# Substitutions in an antibody Fv against a DUF2007 protein

The target is a DUF2007 domain-containing protein from Cytophagales.

Target sequence: MGNWVTVFKEKDRMRAELLKNELENNNIETVILDKVDHNYPVLGIVEIKVLESQKTLAEQIINDFRIDD

Starting Fv, numbered sequentially along its heavy (H:) and light (L:) chains: VH: QVQLVQSGAEVKKPGSSVKVSCKASGYISSYTLINWVRQAPGQGLEWMGEILLSNGGAYYNEKFKAKATITADKSTSTAYMELSSLRSEDTAVYYCARNSPRDTLLLAYWGQGTTVTVSS VL: DIQMTQSPSSLSASVGDRVTITCRASQDIEDSLNWYQQKPGKAPKLLIYYTKWLQSGVPSRFSGSGSGTDFTFTISSLQPEDIATYFCQQFDDFLHTFGGGTKVEIK

Modelled complex:
């Protein structure tokens, strides 16, 4: 039983699912949490959580996923 | 490639309204969000709200909900912010900013700012 | 609402000096914090995202660290072109909250 930490936040659910698949392809177990503000829902925020022991590896993969241009 | 171009400076009298535009170009997706941020003279930055270009859904900082109306025209990829019942304390630079194509929570691209001056 | 307390409000340093700016969040925001540079008359420019990652094109003398409530922004060797106001910004909730800014000058 380890601590789950948030490593990624996104309003685009499809992008979050793509990253989840990428992390799982690298043997990183992931959990998705949907946060919704029911008073002002433009889009919810999707959080991807990993075990703290895999945080550093996950962050490297996520940074590569995030690189713009 | 990604650019935001805002409408020009405005000088307004108290009690009037102003509508600022922000035209987005480059990569546009169904998750492109335009954010509005104000900066009063010599002050910090305040986030006012956001709008999803694809459907016009807007979410406001409660502080600005009575002052600002945020809309979008998706056919031109342009967001608008209308400020009503202008007062001198509404004098500020108003920026639009948009998310990175790869992360909707990062305000990676900013317009040049629109100065709105409210004076008698 | 999450409040961001940034310090100092201003500082003066010499070219080549190490500059350190801090931000403290009113609640745990994990690593959901960005740093921006704003030069006079210009829009803010994103320098660092998610506490520590450099935006494309940002010089490596800029760095960030921290987690939870306490965050640090560092310029390892101050350059003349780094004269600007620097802001932290949290994005842990549906609102974006900026720190009050730190004006950096060359003495």
């Amino acid at each position: 039983m380890g601590n789950w930490v948030t490593v990624f936040k996104e309003k685009d659910r499809m992008r979050a699912e793509l990253l989840k698949n990428e992390l799982e392809n690298n043997n990183i177990e992931t959990v998705i949490l949907d946060k919704v503000d029911h008073n002002y829902p433009v889009l919810g925020i999707v959080e991807i959580k990993v075990l703290e022991s895999q945080k550093t590896l996950a962050e490297q993969i996520i940074n590569d996923f995030r690189i713009d241009d | 490639q990604v650019q935001l171009v805002q409408s020009g400076a405005e000088v307004k009298k108290p009690g009037s309204s102003v509508k600022v535009s922000c035209k987005a170009s480059g990569y546009i997706s169904s998750y492109t969000l335009i954010n509005w941020v104000r900066q009063a003279p010599g002050q910090g930055l305040e986030w006012m709200g956001e709008i999803l270009l694809s459907n016009g859904g807007a979410y406001y900082n409660e502080k600005f909900k009575a002052k600002a109306t945020i809309t979008a025209d998706k056919s031109t990829s342009t967001a608008y912010m209308e400020l009503s019942s202008l007062r001198s304390e509404d004098t500020a630079v108003y920026y639009c900013a948009r998310n990175s194509p790869r992360d909707t929570l990062l305000l990676a691209y900013w317009g040049q700012g629109t100065t709105v001056t409210v004076s008698s | 609402d999450i409040q961001m307390t940034q310090s100092p409000s201003s500082l003066s340093a010499s070219v080549g000096d190490r500059v350190t700016i801090t931000c403290r969040a009113s609640q745990d925001i994990e690593d959901s914090l960005n740093w921006y540079q704003q030069k006079p008359g210009k829009a803010p420019k994103l320098l660092i995202y998610y506490t520590k990652w450099l935006q494309s094109g940002v010089p490596s003398r800029f760095s960030g660290s921290g987690s939870g409530t306490d965050f640090t922004f560092t310029i390892s060797s101050l350059q003349p072109e780094d004269i600007a106001t620097y802001f932290c910004q949290q994005f842990d909730d549906f609102l974006h909250t900026f720190g009050g800014g730190t004006k950096v000058e060359i003495k």

The structures here are all models, so read every effect on binding as a prediction rather than a measurement.

## H:Y31F and H:A58L

The first candidate, H:Y31F with H:A58L, is predicted to bind better than the start and becomes the current lead. In CDR-H1, H:Phe31 still lies against the target's Lys11 and Asp12 (target residues carry no prefix) but gives up the tyrosine's contact with Leu43. H:Leu33 and H:Glu50 now meet Leu43 instead. H:Leu58 in CDR-H2 only grazes the target, as the alanine did. Better packing around Leu43 may contribute, though neither substitution can be credited alone.

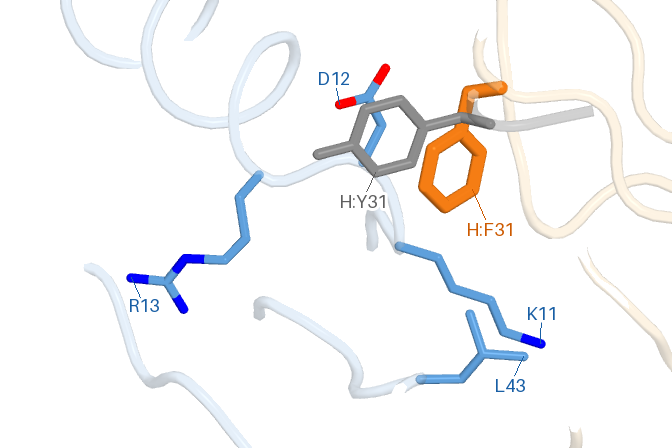
H:Y31F near Lys11, Asp12 and Leu43, with the old side chain gray, the new one orange and target residues blue. Throughout, dashed lines are the polar contacts of just the one model drawn; the description keeps to bonds found in a majority of the models.

## H:T104I and L:Y49S

Combining H:T104I with L:Y49S is predicted to be very damaging. The model no longer settles on a reliable binding arrangement, so there are no new contacts to read. In the lead, H:Thr104 of CDR-H3 hydrogen-bonds to Glu10 and the Lys11 backbone, while framework L:Tyr49 bonds to Asn63. Isoleucine has no hydroxyl and serine has little reach, so either could be responsible.

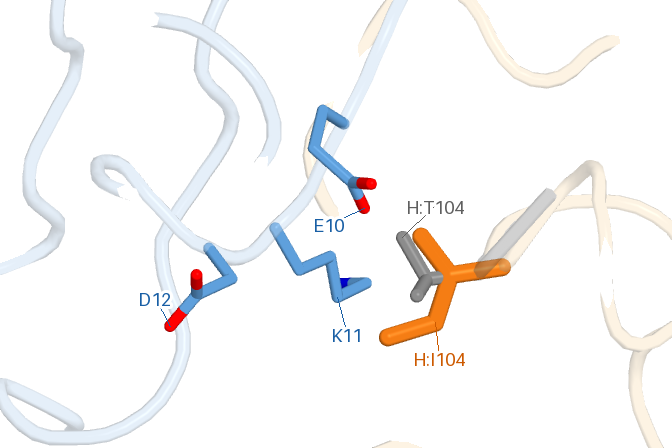
H:T104I beside Glu10, Lys11 and Asp12.

## L:D92Y

With L:D92Y, the Fv is expected to be a much weaker binder. L:Asp92 in CDR-L3 holds Lys9 through both a salt bridge and a backbone hydrogen bond. With tyrosine there, the Fv docks differently and the ring merely brushes Leu43. The charge pair probably helps fix the orientation.

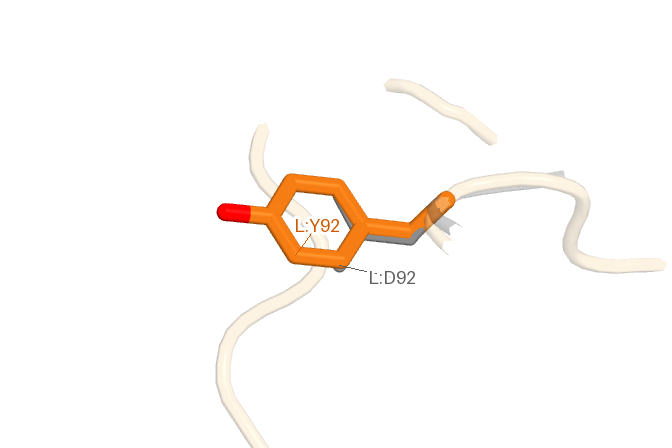
L:D92Y, with the old binder laid onto the new pose and no target residue close enough to draw.

## H:R102S and H:T104S

H:R102S together with H:T104S is predicted to be helpful, and both are carried forward. H:Ser102 keeps the arginine's backbone bond to Arg15 and its contact with Arg66, and adds hydrogen bonding to Asp69. H:Ser104 preserves the threonine's bonds to Glu10 and the Lys11 backbone, while gaining a backbone bond to Glu10. Small hydroxyl side chains seem to suit this polar surface, although their separate contributions are unknown.

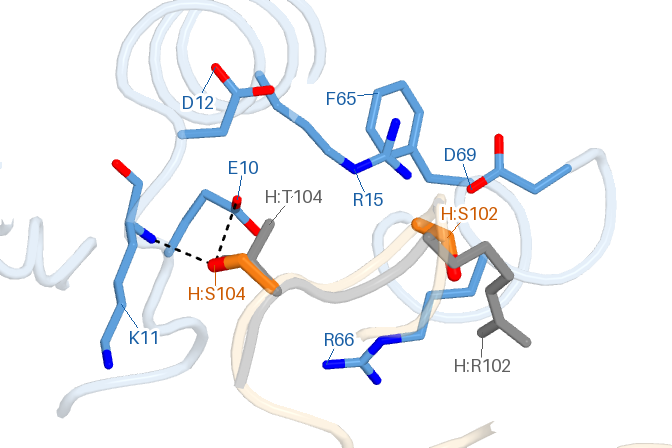
H:R102S and H:T104S among Glu10, Lys11, Arg15, Arg66 and Asp69.

## H:L52I and L:D92S

The candidate carrying H:L52I and L:D92S is predicted to bind far worse than the current lead. H:Leu52 rests against Leu43, whereas the β-branched isoleucine only skims Val42. L:Ser92 loses both the salt bridge and the backbone bond to Lys9, and CDR-L1 loses links to Thr6 and Lys55. This fits a need for aspartate at L:92, but the lost hydrophobic contact could also matter.

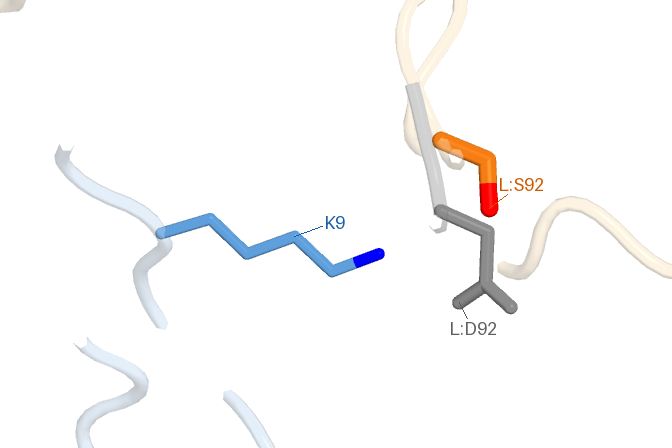
L:D92S next to Lys9.

## H:G57K and H:S102Y

Introducing H:G57K and H:S102Y is predicted to be very harmful. H:Lys57 makes fuller contact with Val42 and Leu43 than glycine did, but the framework residues H:Tyr60 and H:Lys65 let go of Tyr40. H:Tyr102 leans on Arg15 and keeps the backbone bond to it, while losing Arg66 and Asp69. The added bulk may displace neighboring contacts at either site.

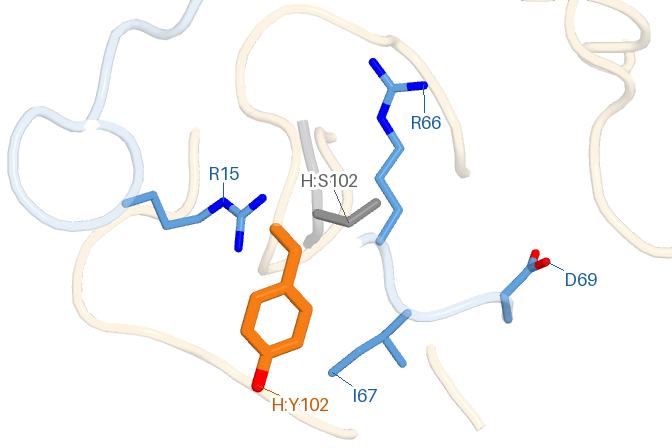
H:S102Y with Arg15, Arg66, Ile67 and Asp69.

## H:F31E and H:Y59K

A much weaker binder is expected from H:F31E plus H:Y59K. H:Glu31 gains a salt bridge to Arg15, but it leaves Lys11 and puts a negative charge beside Asp12. In CDR-H2, H:Tyr59 hydrogen-bonds to Asp37 and lies against both Asp37 and Tyr40. Lysine hardly reaches this loop and forms no salt bridge with Asp37. The new charges apparently cannot replace what the two rings provide.

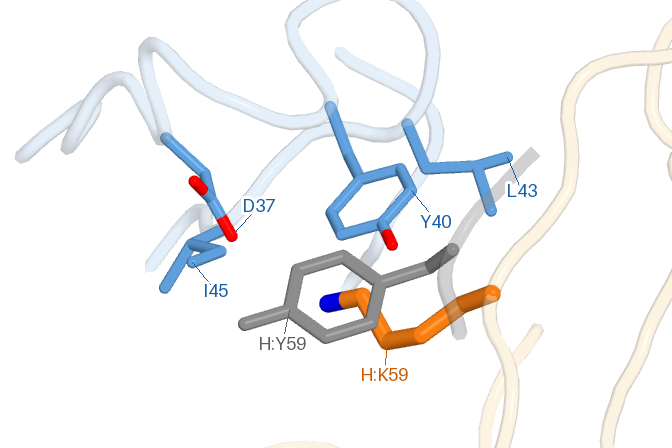
H:Y59K near Asp37, Tyr40, Leu43 and Ile45.

## H:P101K

On its own, H:P101K is predicted to be advantageous, making this candidate the current lead. The proline in CDR-H3 had only glancing contact with Arg15 and Asp69. H:Lys101 settles against Ile67 and makes a backbone hydrogen bond to Asp69, which H:Tyr109 now also engages. Replacing proline frees a backbone NH and relaxes the loop. Since no salt bridge appears, those changes and the new packing may matter more than the charge.

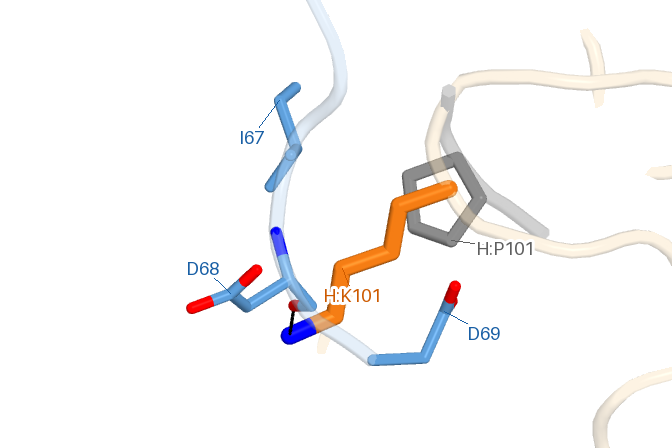
H:P101K alongside Ile67, Asp68 and Asp69.

## L:F91L and L:F94L

The CDR-L3 pair L:F91L and L:F94L is predicted to be highly damaging. L:Phe91 lies along Lys9, which leucine scarcely contacts. L:Phe94 spans Lys35, Val36, Asp37, Gly44 and Ile45, whereas L:Leu94 keeps only the last two and shifts toward Lys11 and Leu43. H:Tyr59 also loses Asp37, and H:Tyr60 loses Tyr40. Hydrophobicity alone seems insufficient at one or both positions.

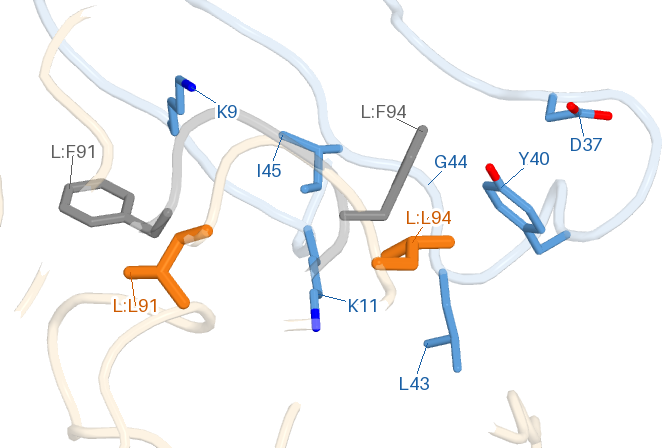
L:F94L and L:F91L with Lys9, Lys11, Asp37, Leu43, Gly44 and Ile45.

## L:F94D

L:F94D is predicted to bind much worse. The aspartate forms a salt bridge with Lys11 but abandons the whole surface that the phenylalanine covered. Again, H:Tyr59 and H:Tyr60 come away from Asp37 and Tyr40. One charge pair appears to be poor compensation for a ring that may also hold this target loop against the heavy chain.

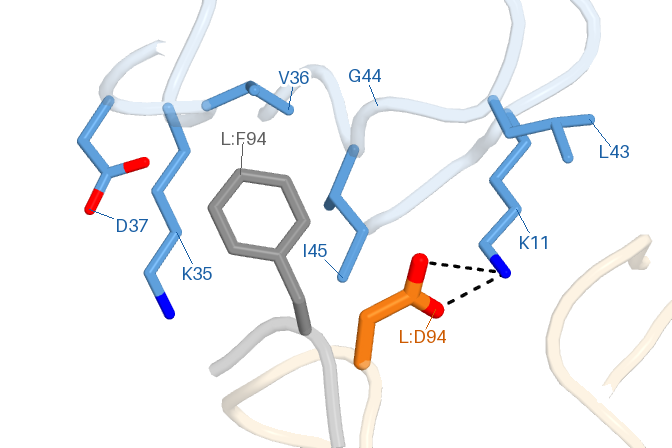
L:F94D near Lys11, Lys35, Val36, Asp37 and Ile45.

## L:F94V

L:F94V is expected to give a weaker binder, though the drop is less severe than with aspartate. Of the ring's partners, valine retains only Ile45, and the heavy-chain tyrosines again lose their packing against Asp37 and Tyr40. Every replacement at L:94 loses Lys35 through Asp37, suggesting that the breadth of the ring is what counts.

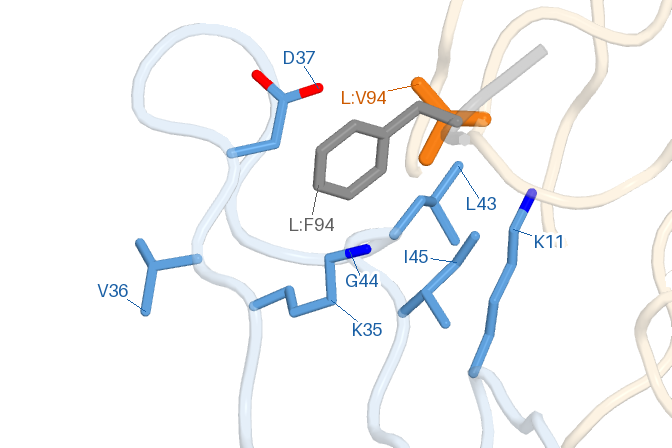
L:F94V near Lys35, Val36, Asp37, Gly44 and Ile45.

## H:L33Y and H:D103R

Together, H:L33Y and H:D103R are predicted to be severely harmful. H:Tyr33 contacts Lys11 rather than Leu43, and H:Glu50 and H:Leu52 lose Leu43 as well. H:Arg103 still touches Phe8, but reversing the charge removes the aspartate's salt bridge to Arg66. Either the disrupted hydrophobic cluster or the broken charge pair could explain the result.

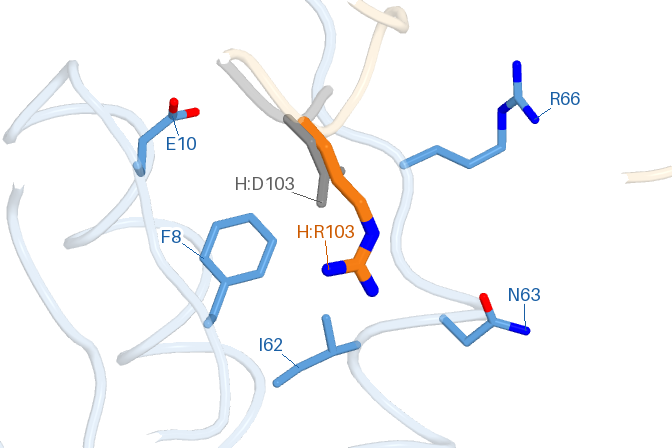
H:D103R with Phe8, Glu10, Asn63 and Arg66.

## H:F31I and L:D31N

The candidate with H:F31I and L:D31N is predicted to bind worse. H:Ile31 stays against Asp12 but exchanges Lys11 for Arg15, much as glutamate did. In CDR-L1, L:Asn31 removes an unfavorable charge near Glu59, yet also gives up the salt bridge to Lys55. That relief seems too small to offset the lost contacts.

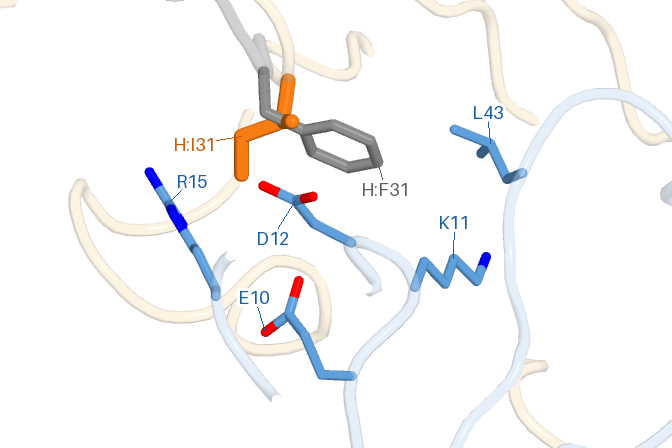
H:F31I near Lys11, Asp12 and Arg15.

## L:Y50H

L:Y50H is predicted to be tolerated, with essentially no change in binding, so the current lead stands. In CDR-L2, histidine trades the tyrosine's hydrogen bond to the Lys9 backbone for contact with Phe8. Elsewhere, L:Trp53 gains Gln60, and H:Ser102 gains a bond to Arg15 while losing packing against Ile67. These exchanges plausibly balance.

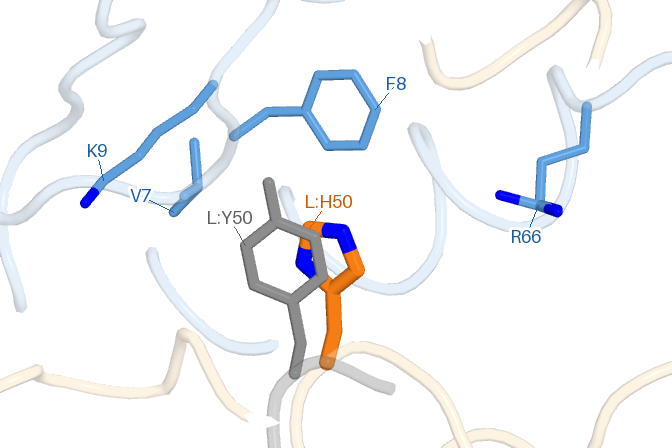
L:Y50H beside Phe8, Lys9 and Arg66.

## L:S32G and L:Y49L

Pairing L:S32G with L:Y49L is expected to yield a far weaker binder. Glycine removes the hydrogen bond from L:Ser32 to Lys9. Leucine loses L:Tyr49's bond to Asn63 and its contact with Arg66, and neither new residue engages the target consistently. Both candidates that replace L:Tyr49 fare badly, but each carries a second substitution, so its importance remains an inference.

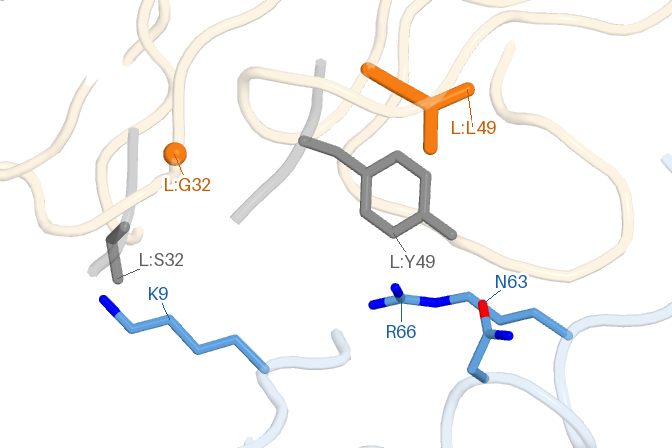
L:Y49L and L:S32G with Lys9, Asn63 and Arg66.

## What the target wants from a binder

The best design carries H:Y31F, H:A58L, H:P101K, H:R102S and H:T104S, with the light chain unchanged. It is predicted to bind far better than the start, and its interface is modeled with confidence.

Final sequence: VH: QVQLVQSGAEVKKPGSSVKVSCKASGYISSFTLINWVRQAPGQGLEWMGEILLSNGGLYYNEKFKAKATITADKSTSTAYMELSSLRSEDTAVYYCARNSKSDSLLLAYWGQGTTVTVSS VL: DIQMTQSPSSLSASVGDRVTITCRASQDIEDSLNWYQQKPGKAPKLLIYYTKWLQSGVPSRFSGSGSGTDFTFTISSLQPEDIATYFCQQFDDFLHTFGGGTKVEIK

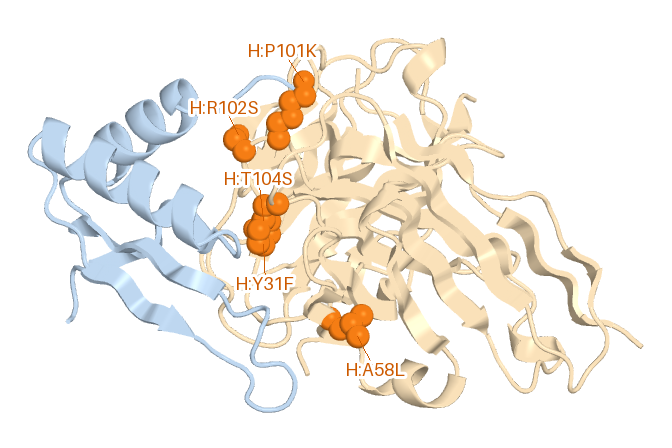
The final complex, with the target pale blue, the binder pale orange and side chains that differ from the start as orange spheres.

Single substitutions give the firmest guidance. The predictions favor aspartate at L:92 to pair with Lys9, a broad phenylalanine ring at L:94 to cover Lys35 through Asp37, Gly44 and Ile45, and lysine over proline at H:101, beside Ile67 and Asp69. L:50 accepts either tyrosine or histidine.

Less directly, they favor small hydroxyl residues at H:102 and H:104, an acid at H:103 facing Arg66, and leucines at H:33 and H:52 around Leu43. They also support keeping phenylalanine at H:31 against Lys11, tyrosine at H:59 for Asp37 and Tyr40, tyrosine at L:49 for Asn63 and Arg66, and L:Ser32 and L:Phe91 around Lys9.

The predictions argue against shrinking the ring at L:94, removing Lys9's partners, adding bulk around Leu43, or sacrificing broad aromatic contact for an isolated salt bridge.